# Editing a nanobody against a META domain-containing protein

The target is a META domain-containing protein from Stappiaceae: MRKYVRLRWLMSACLVSALGAFSSAPADAQDAEVPLDLLGNWKAETIDGTPVAADVVTLLEFEEAGTVDGNGGCNQIFGPLRTEGRNIRIGPLSVTRKACPPDVLNQEKAFLKALNATRDFKKLPAEGALLLLDGQGTEVGRFVYAD

The starting nanobody, numbered sequentially along its chain: QVQLQESGGGLVQAGGSLRLSCAASGSIPPHQLMGWYRQAPGKEREFVAGIASPRFIEYADSVKGRFTISRDNAKNTVYLQMNSLKPEDTAVYYCAVGNPNGSIYFLDDADDYGYWGQGTQVTVSS

Structure prediction before any mutation:
Amino acid sequence: MRKYVRLRWLMSACLVSALGAFSSAPADAQDAEVPLDLLGNWKAETIDGTPVAADVVTLLEFEEAGTVDGNGGCNQIFGPLRTEGRNIRIGPLSVTRKACPPDVLNQEKAFLKALNATRDFKKLPAEGALLLLDGQGTEVGRFVYAD
Amino acid sequence: QVQLQESGGGLVQAGGSLRLSCAASGSIPPHQLMGWYRQAPGKEREFVAGIASPRFIEYADSVKGRFTISRDNAKNTVYLQMNSLKPEDTAVYYCAVGNPNGSIYFLDDADDYGYWGQGTQVTVSS
């Protein structure tokens, strides 16, 4: 059972408009490519406002093929990335189950929760940083290039 | 709806090899978790291997190095190559696909799989 349906309809031209109908918006909205400024390897600096512990490396890679790979500090993660313009959705995520100290696993849970909540992103070029944002525009993760 | 059919089981001598296949009918979402489980008589079903992508694969410790999971998305099929078989590998082997309603999947958690095949018997004689 799917929680959401990707639907392309050319006819449902929905919309609204009386006369200056702008119902002919570009038909590309359903399969927007992954934004180029999102691609690459990222290292988390904060998760939900909390700094990542100094000896923990949390990684996130966005790929052109529409996938997310990463590591939450202990476990590897993988799943789809869906984009519509600059709006993004991450997951569902497959996660390995390695044993690690409880504080590392708790930080990893917060990371997975932040990824699940992500709806948008913002680049800060002067800082070399990427922000992930929830549906209210609240920062849920801050990343720098991992090299 | 997804329907799963395993094949390739049988009787083999210890040290031998078998290749299991699991054909899925119906639509499987992209990057959906797929896996193999097994159940020996009188035991609980146990994880064997799981795959989400060629770079995201996990094995049970007892089979690591001997078994290889792979998938062919064009044929909607997952495979389990089993080498260096031991009598302890004797079990019914089940193919499984991740629950479409999940948001996080653990490859080795049976509760994260929502569709299961009928199973194929593997018997390894000494």

All structures and binding effects here are computed predictions, and none has been tested experimentally.

## 1. What do glutamine at 106 and leucine at 109 do?

F106Q/D109L ranks worse than the starting design, which remains the reference, the best design so far. In the binder's CDR3, F106 packs against target V95 and R97, and D109 forms a salt bridge with R97. The candidate removes both ring and charge, and has no reliable pose to show which matters more.

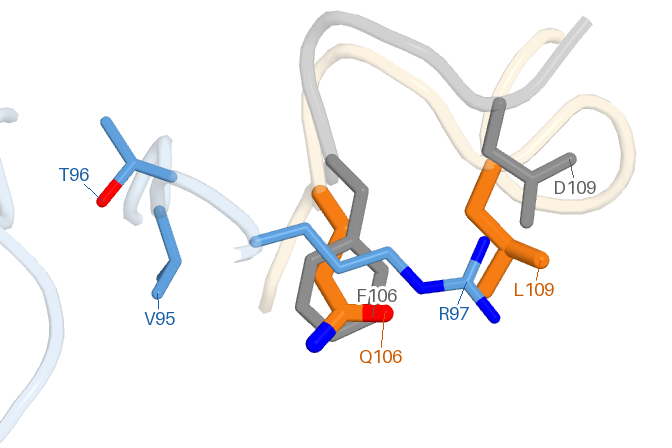
F106Q/D109L near target V95, T96 and R97, with old side chains gray, new ones orange and target residues blue. In every panel, a dashed line is a polar contact in that particular model; the discussion ignores those that don't recur across predictions.

## 2. What happens when two acidic residues turn neutral?

E58Q/D112S scores far above the start and becomes the reference. In CDR2, E58 grazes target T96, and Q58 also brushes R97. Binder position 112, in CDR3, makes no steady contact either way.

The pose shifts: binder L107 gains packing on target S94 and D109 on R97, while I104 leaves target V95. Reduced negative charge or the new fit may help, but neither edit can be credited alone.

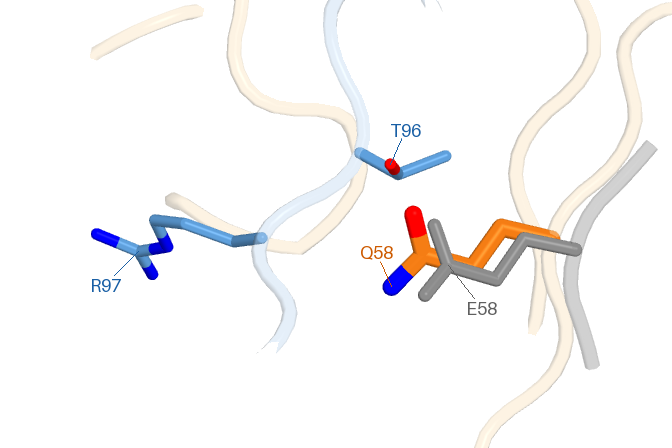
E58Q beside target T96 and R97.

## 3. Can acids stand in for two phenylalanines?

F56D/F106E scores far below the reference and yields no dependable pose. Binder F56, in CDR2, normally covers target Q76, I77, F78, S94, V95 and T96. Burying charge there and at 106 probably costs too much desolvation, even with target R97 nearby.

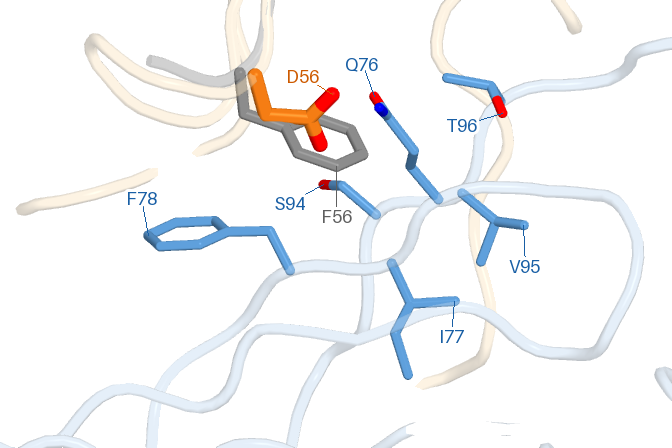
F56D, overlaid on the earlier pose, with target Q76–F78 and S94–T96.

## 4. How do proline at 103 and serine at 104 fare?

The predicted effect of S103P/I104S is strongly negative. In the reference, binder S103 hydrogen-bonds backbone to backbone with target L93, and I104 packs on target L93 and L112. Proline restricts the backbone and lacks an amide hydrogen, while serine offers little hydrophobic surface. Either could be responsible, and the candidate's pose is too uncertain to tell.

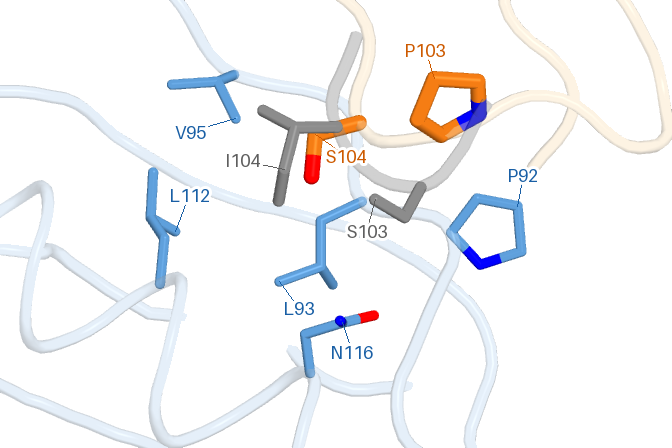
S103P/I104S near target L93, L112 and N116.

## 5. What if 105 loses a hydroxyl and 107 gains a ring?

Y105F/L107Y is inferior to the reference by the score. Like Y105, F105 packs on target P92 and bonds to the backbone of L93 and V95. Y107 adds target V95 to the leucine's S94 contact, but binder F56 loses I77, S94 and V95. The bulkier residue may disturb the neighboring CDR2 packing.

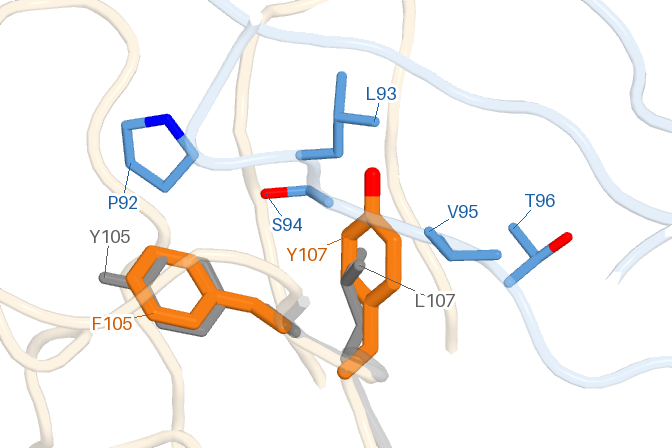
Y105F/L107Y along target P92–T96.

## 6. Does a tyrosine suit position 103?

S103Y scores level with the reference and is not kept. It retains the backbone bond to target L93 and reaches the target's helical L112 and N116. Binder I104 and Y105 gain packing too, but L107 loses its packing on target S94 and D109 its packing on R97. The changes appear to cancel.

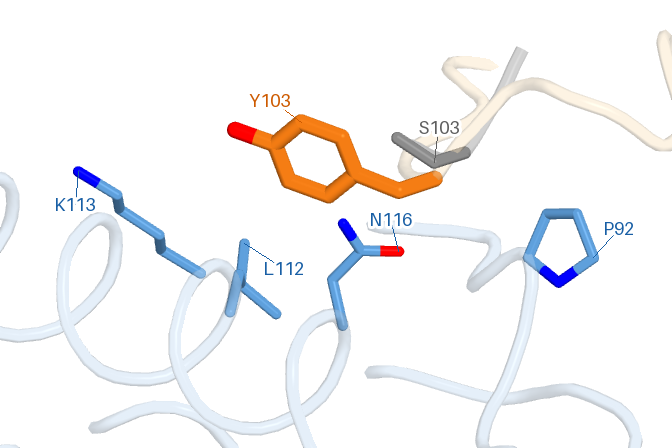
S103Y near target P92, L112 and N116.

## 7. What do asparagine and glycine change in CDR2?

S53N/R55G ranks worse than the reference. N53 packs on target F78 as the serine does, but G55 cannot replace the arginine's salt bridge to target E63. That loss, or a floppier loop, plausibly outweighs the packing that binder Y105 gains on target S94.

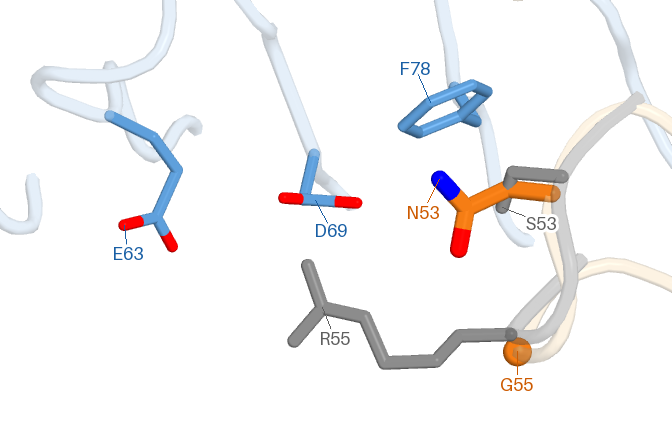
S53N/R55G with target E63, D69 and F78.

## 8. How about leucine at 105 and lysine at 107?

Y105L/L107K lands far below the reference in score. L105 keeps the target P92 contact and both backbone bonds. K107, however, gives up the leucine's packing on target S94 and only skims V95 and T96. In CDR1, H31 loses target T67, although binder I104 regains V95. Preserving the backbone bonds is apparently not enough.

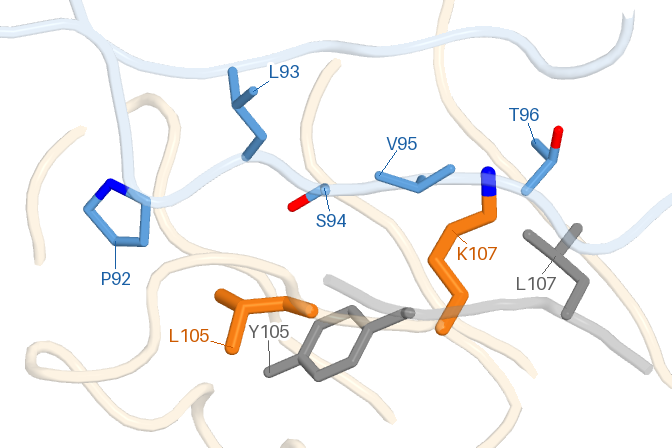
Y105L/L107K along target P92–T96.

## 9. What does a larger ring do at 106?

F106W has a negative predicted effect. Tryptophan packs on the same target residues as phenylalanine, V95 and R97, so the contacts do not explain the drop. Its double ring may simply fit less comfortably.

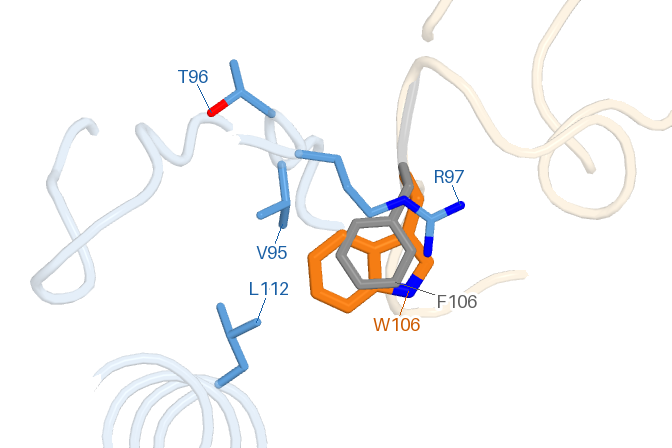
F106W beside target V95, T96 and R97.

## 10. Can valine at 52 pair with aspartate at 106?

A52V/F106D ranks far worse, and the model finds no convincing pose. Binder A52, in CDR2, lies against target F78, where a branched valine could crowd it. Aspartate might seem a partner for target R97, but it cannot reproduce the ring's packing on V95 and R97.

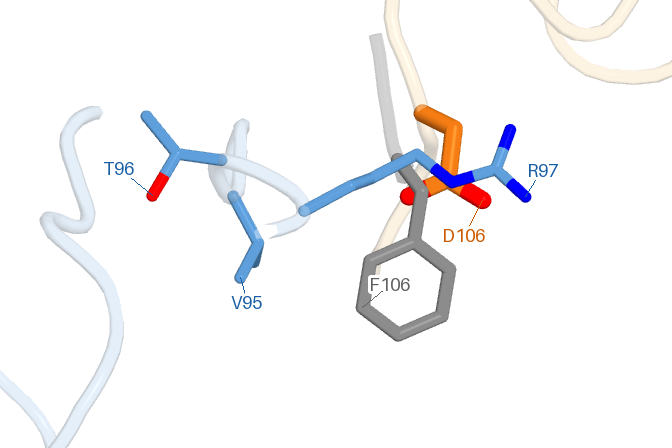
F106D near target V95, T96 and R97.

## 11. What does a hydroxyl on the 106 ring do?

F106Y is superior by the score and becomes the reference, carrying E58Q/D112S with it. The contacts remain target V95 and R97, so they leave the gain unexplained. Tyrosine keeps a single flat ring, and its polar tip may suit the surroundings of an arginine.

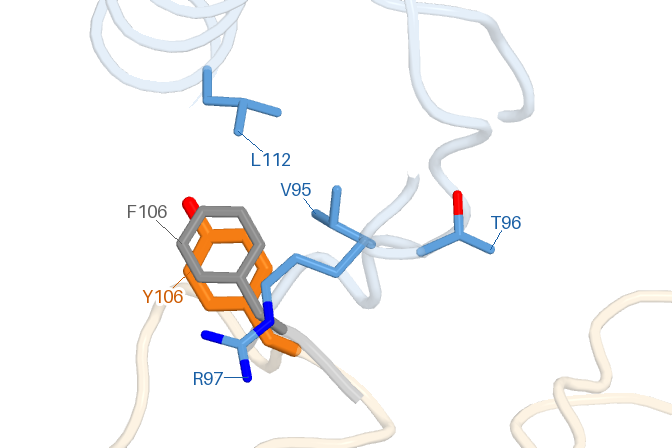
F106Y beside target V95, T96 and R97.

## 12. How do glutamine at 103 and glycine at 106 compare?

S103Q/Y106G scores far below the new reference, with no trustworthy pose. Glutamine could in principle keep the backbone bond to target L93, and 103 has already accepted a large residue. The likelier cause is glycine, which leaves no side chain to cover target V95 and R97.

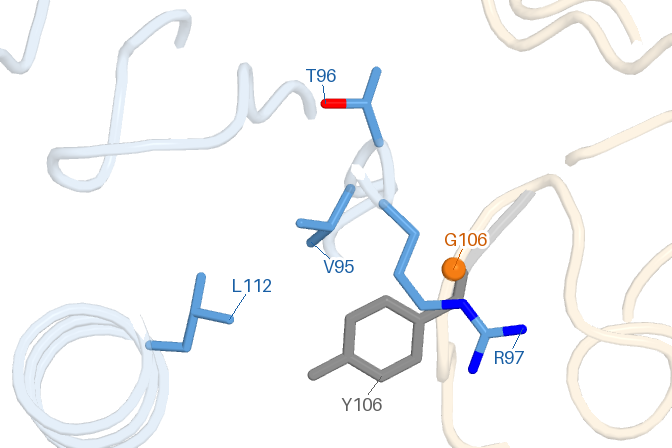
Y106G, overlaid on the earlier pose, near target V95 and R97.

## 13. What follows from isoleucine at 56 and a charge reversal at 109?

F56I/D109K ranks about even with the reference and is set aside. I56 retains only target Q76 and F78 from the phenylalanine's patch. K109 still packs on target R97, but a like charge replaces the salt bridge. Binder Q58 gains a hydrogen bond to the R97 backbone, which may compensate. Neither the ring at 56 nor the acid at 109 looks indispensable.

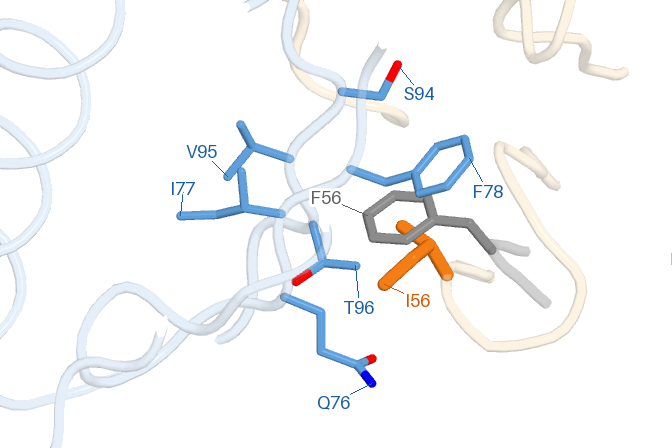
F56I with target Q76–F78 and S94–T96.

## 14. Do methionine at 56 and tyrosine at 108 fit?

F56M/D108Y is far inferior by the score. M56 keeps all the phenylalanine's partners, and binder R55 and Q58 gain hydrogen bonds with target Q76 and R97, respectively. In CDR3, though, Y108 hardly reaches R97, with which D108 both packs and forms a salt bridge. Losing that pairing is the likeliest explanation.

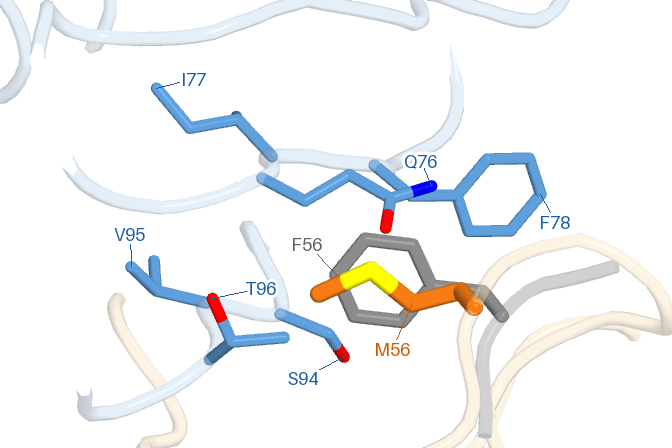
F56M with target Q76–F78 and S94–T96.

## 15. What does glycine do at 109?

The predicted effect of D109G is negative. Packing and the salt bridge with target R97 dwindle to a faint touch, and the pose moves. Since the K109 candidate holds level, lost packing or added loop flexibility may matter more than lost charge.

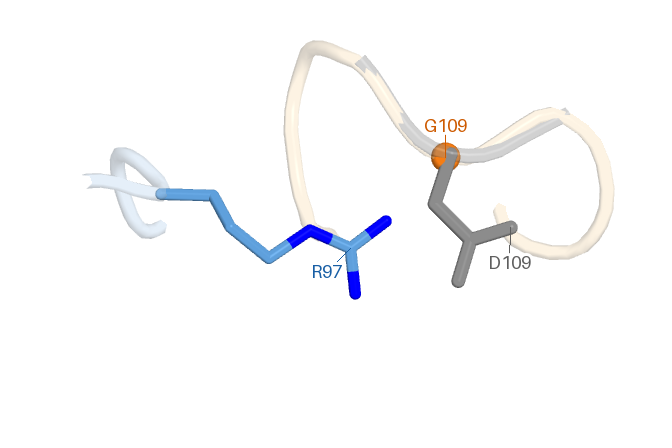
D109G near target R97, with the old binder overlaid on the new pose.

## 16. How do leucine at 56 and threonine at 103 work together?

F56L/S103T scores above the reference and replaces it. L56 keeps the phenylalanine's partners except target V95. T103 preserves the backbone bond to target L93 and adds packing on N116, while binder Q58 bonds to the target's R97 backbone. The gain may come from this extra reach with little hydrophobic cover lost, though the edits are not tested separately.

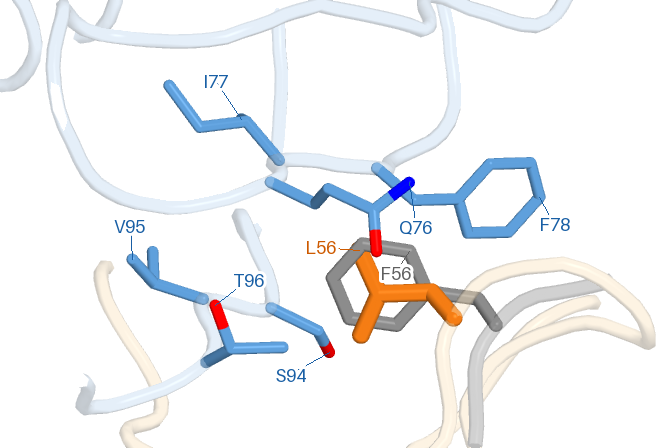
F56L with target Q76–F78 and S94–T96.

## 17. Can the ring move from 106 to 104?

I104F/Y106S ranks far worse than the reference. F104 extends the isoleucine's contact with target L112 to L93 and N116, but S106 scarcely meets V95 and R97, and the pose shifts. Extra packing on the helix does not seem to repay the ring lost at 106.

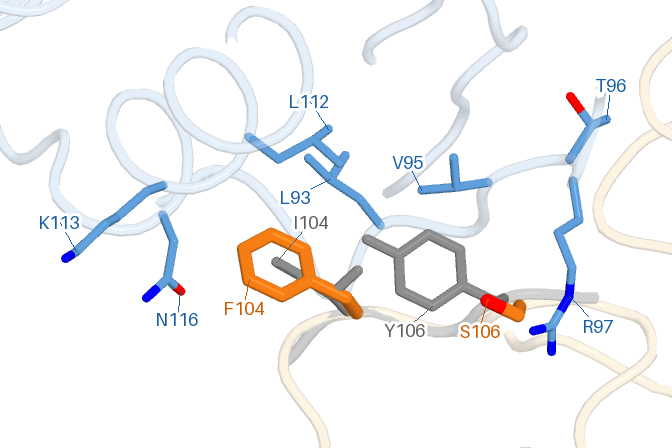
I104F/Y106S with target L93, V95, R97, L112 and N116.

## 18. What do methionine at 58 and asparagine at 106 bring?

Q58M/Y106N has a strongly negative predicted effect. M58 still packs on target T96, but cannot make the glutamine's hydrogen bond to the R97 backbone. N106 keeps target R97 and loses V95. The pose shifts, and binder I104 and Y105 gain packing on target L93 and S94, apparently too little to offset those losses.

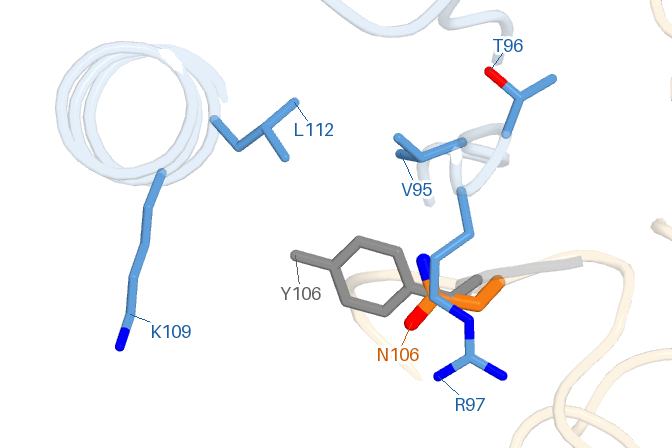
Y106N near target V95, T96 and R97.

## What does this target want from a binder?

The best design is candidate 16, carrying F56L/E58Q/S103T/F106Y/D112S. It scores far above the start and has a confidently modeled interface.

Its sequence is: QVQLQESGGGLVQAGGSLRLSCAASGSIPPHQLMGWYRQAPGKEREFVAGIASPRLIQYADSVKGRFTISRDNAKNTVYLQMNSLKPEDTAVYYCAVGNPNGTIYYLDDADSYGYWGQGTQVTVSS

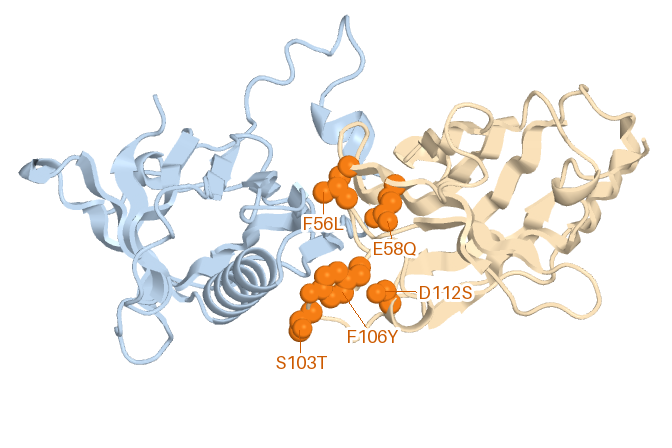
The final complex, with the target pale blue, the binder pale orange and side chains changed from the start as orange spheres.

The predictions favor a CDR3 that pairs with the target's L93–V95 strand through backbone bonds from T103, Y105 and L107. Position 103 accepts serine, threonine or tyrosine. Hydrophobic I104 meets target L112, Y105 covers P92, and L107 packs on S94 and V95. At 106, tyrosine ranks best, then phenylalanine, then tryptophan. D108 supplies the salt bridge to target R97, while the role of the charge at 109 is less certain.

Around target F78, the models favor a hydrophobic residue such as leucine at binder 56, supported by H31 and S53. Glutamine at 58 offers a hydrogen bond to the target's R97 backbone, and R55 appears worth keeping.

Above all, the predictions argue against removing the ring at 106, as every such candidate ranks worse. They also disfavor glycine at 109, acid at 56, proline at 103 with serine at 104, changing 105 and 107 together, and replacing D108 with tyrosine. Apart from D109G, these warnings come from paired edits, so the blame on any one residue remains an inference.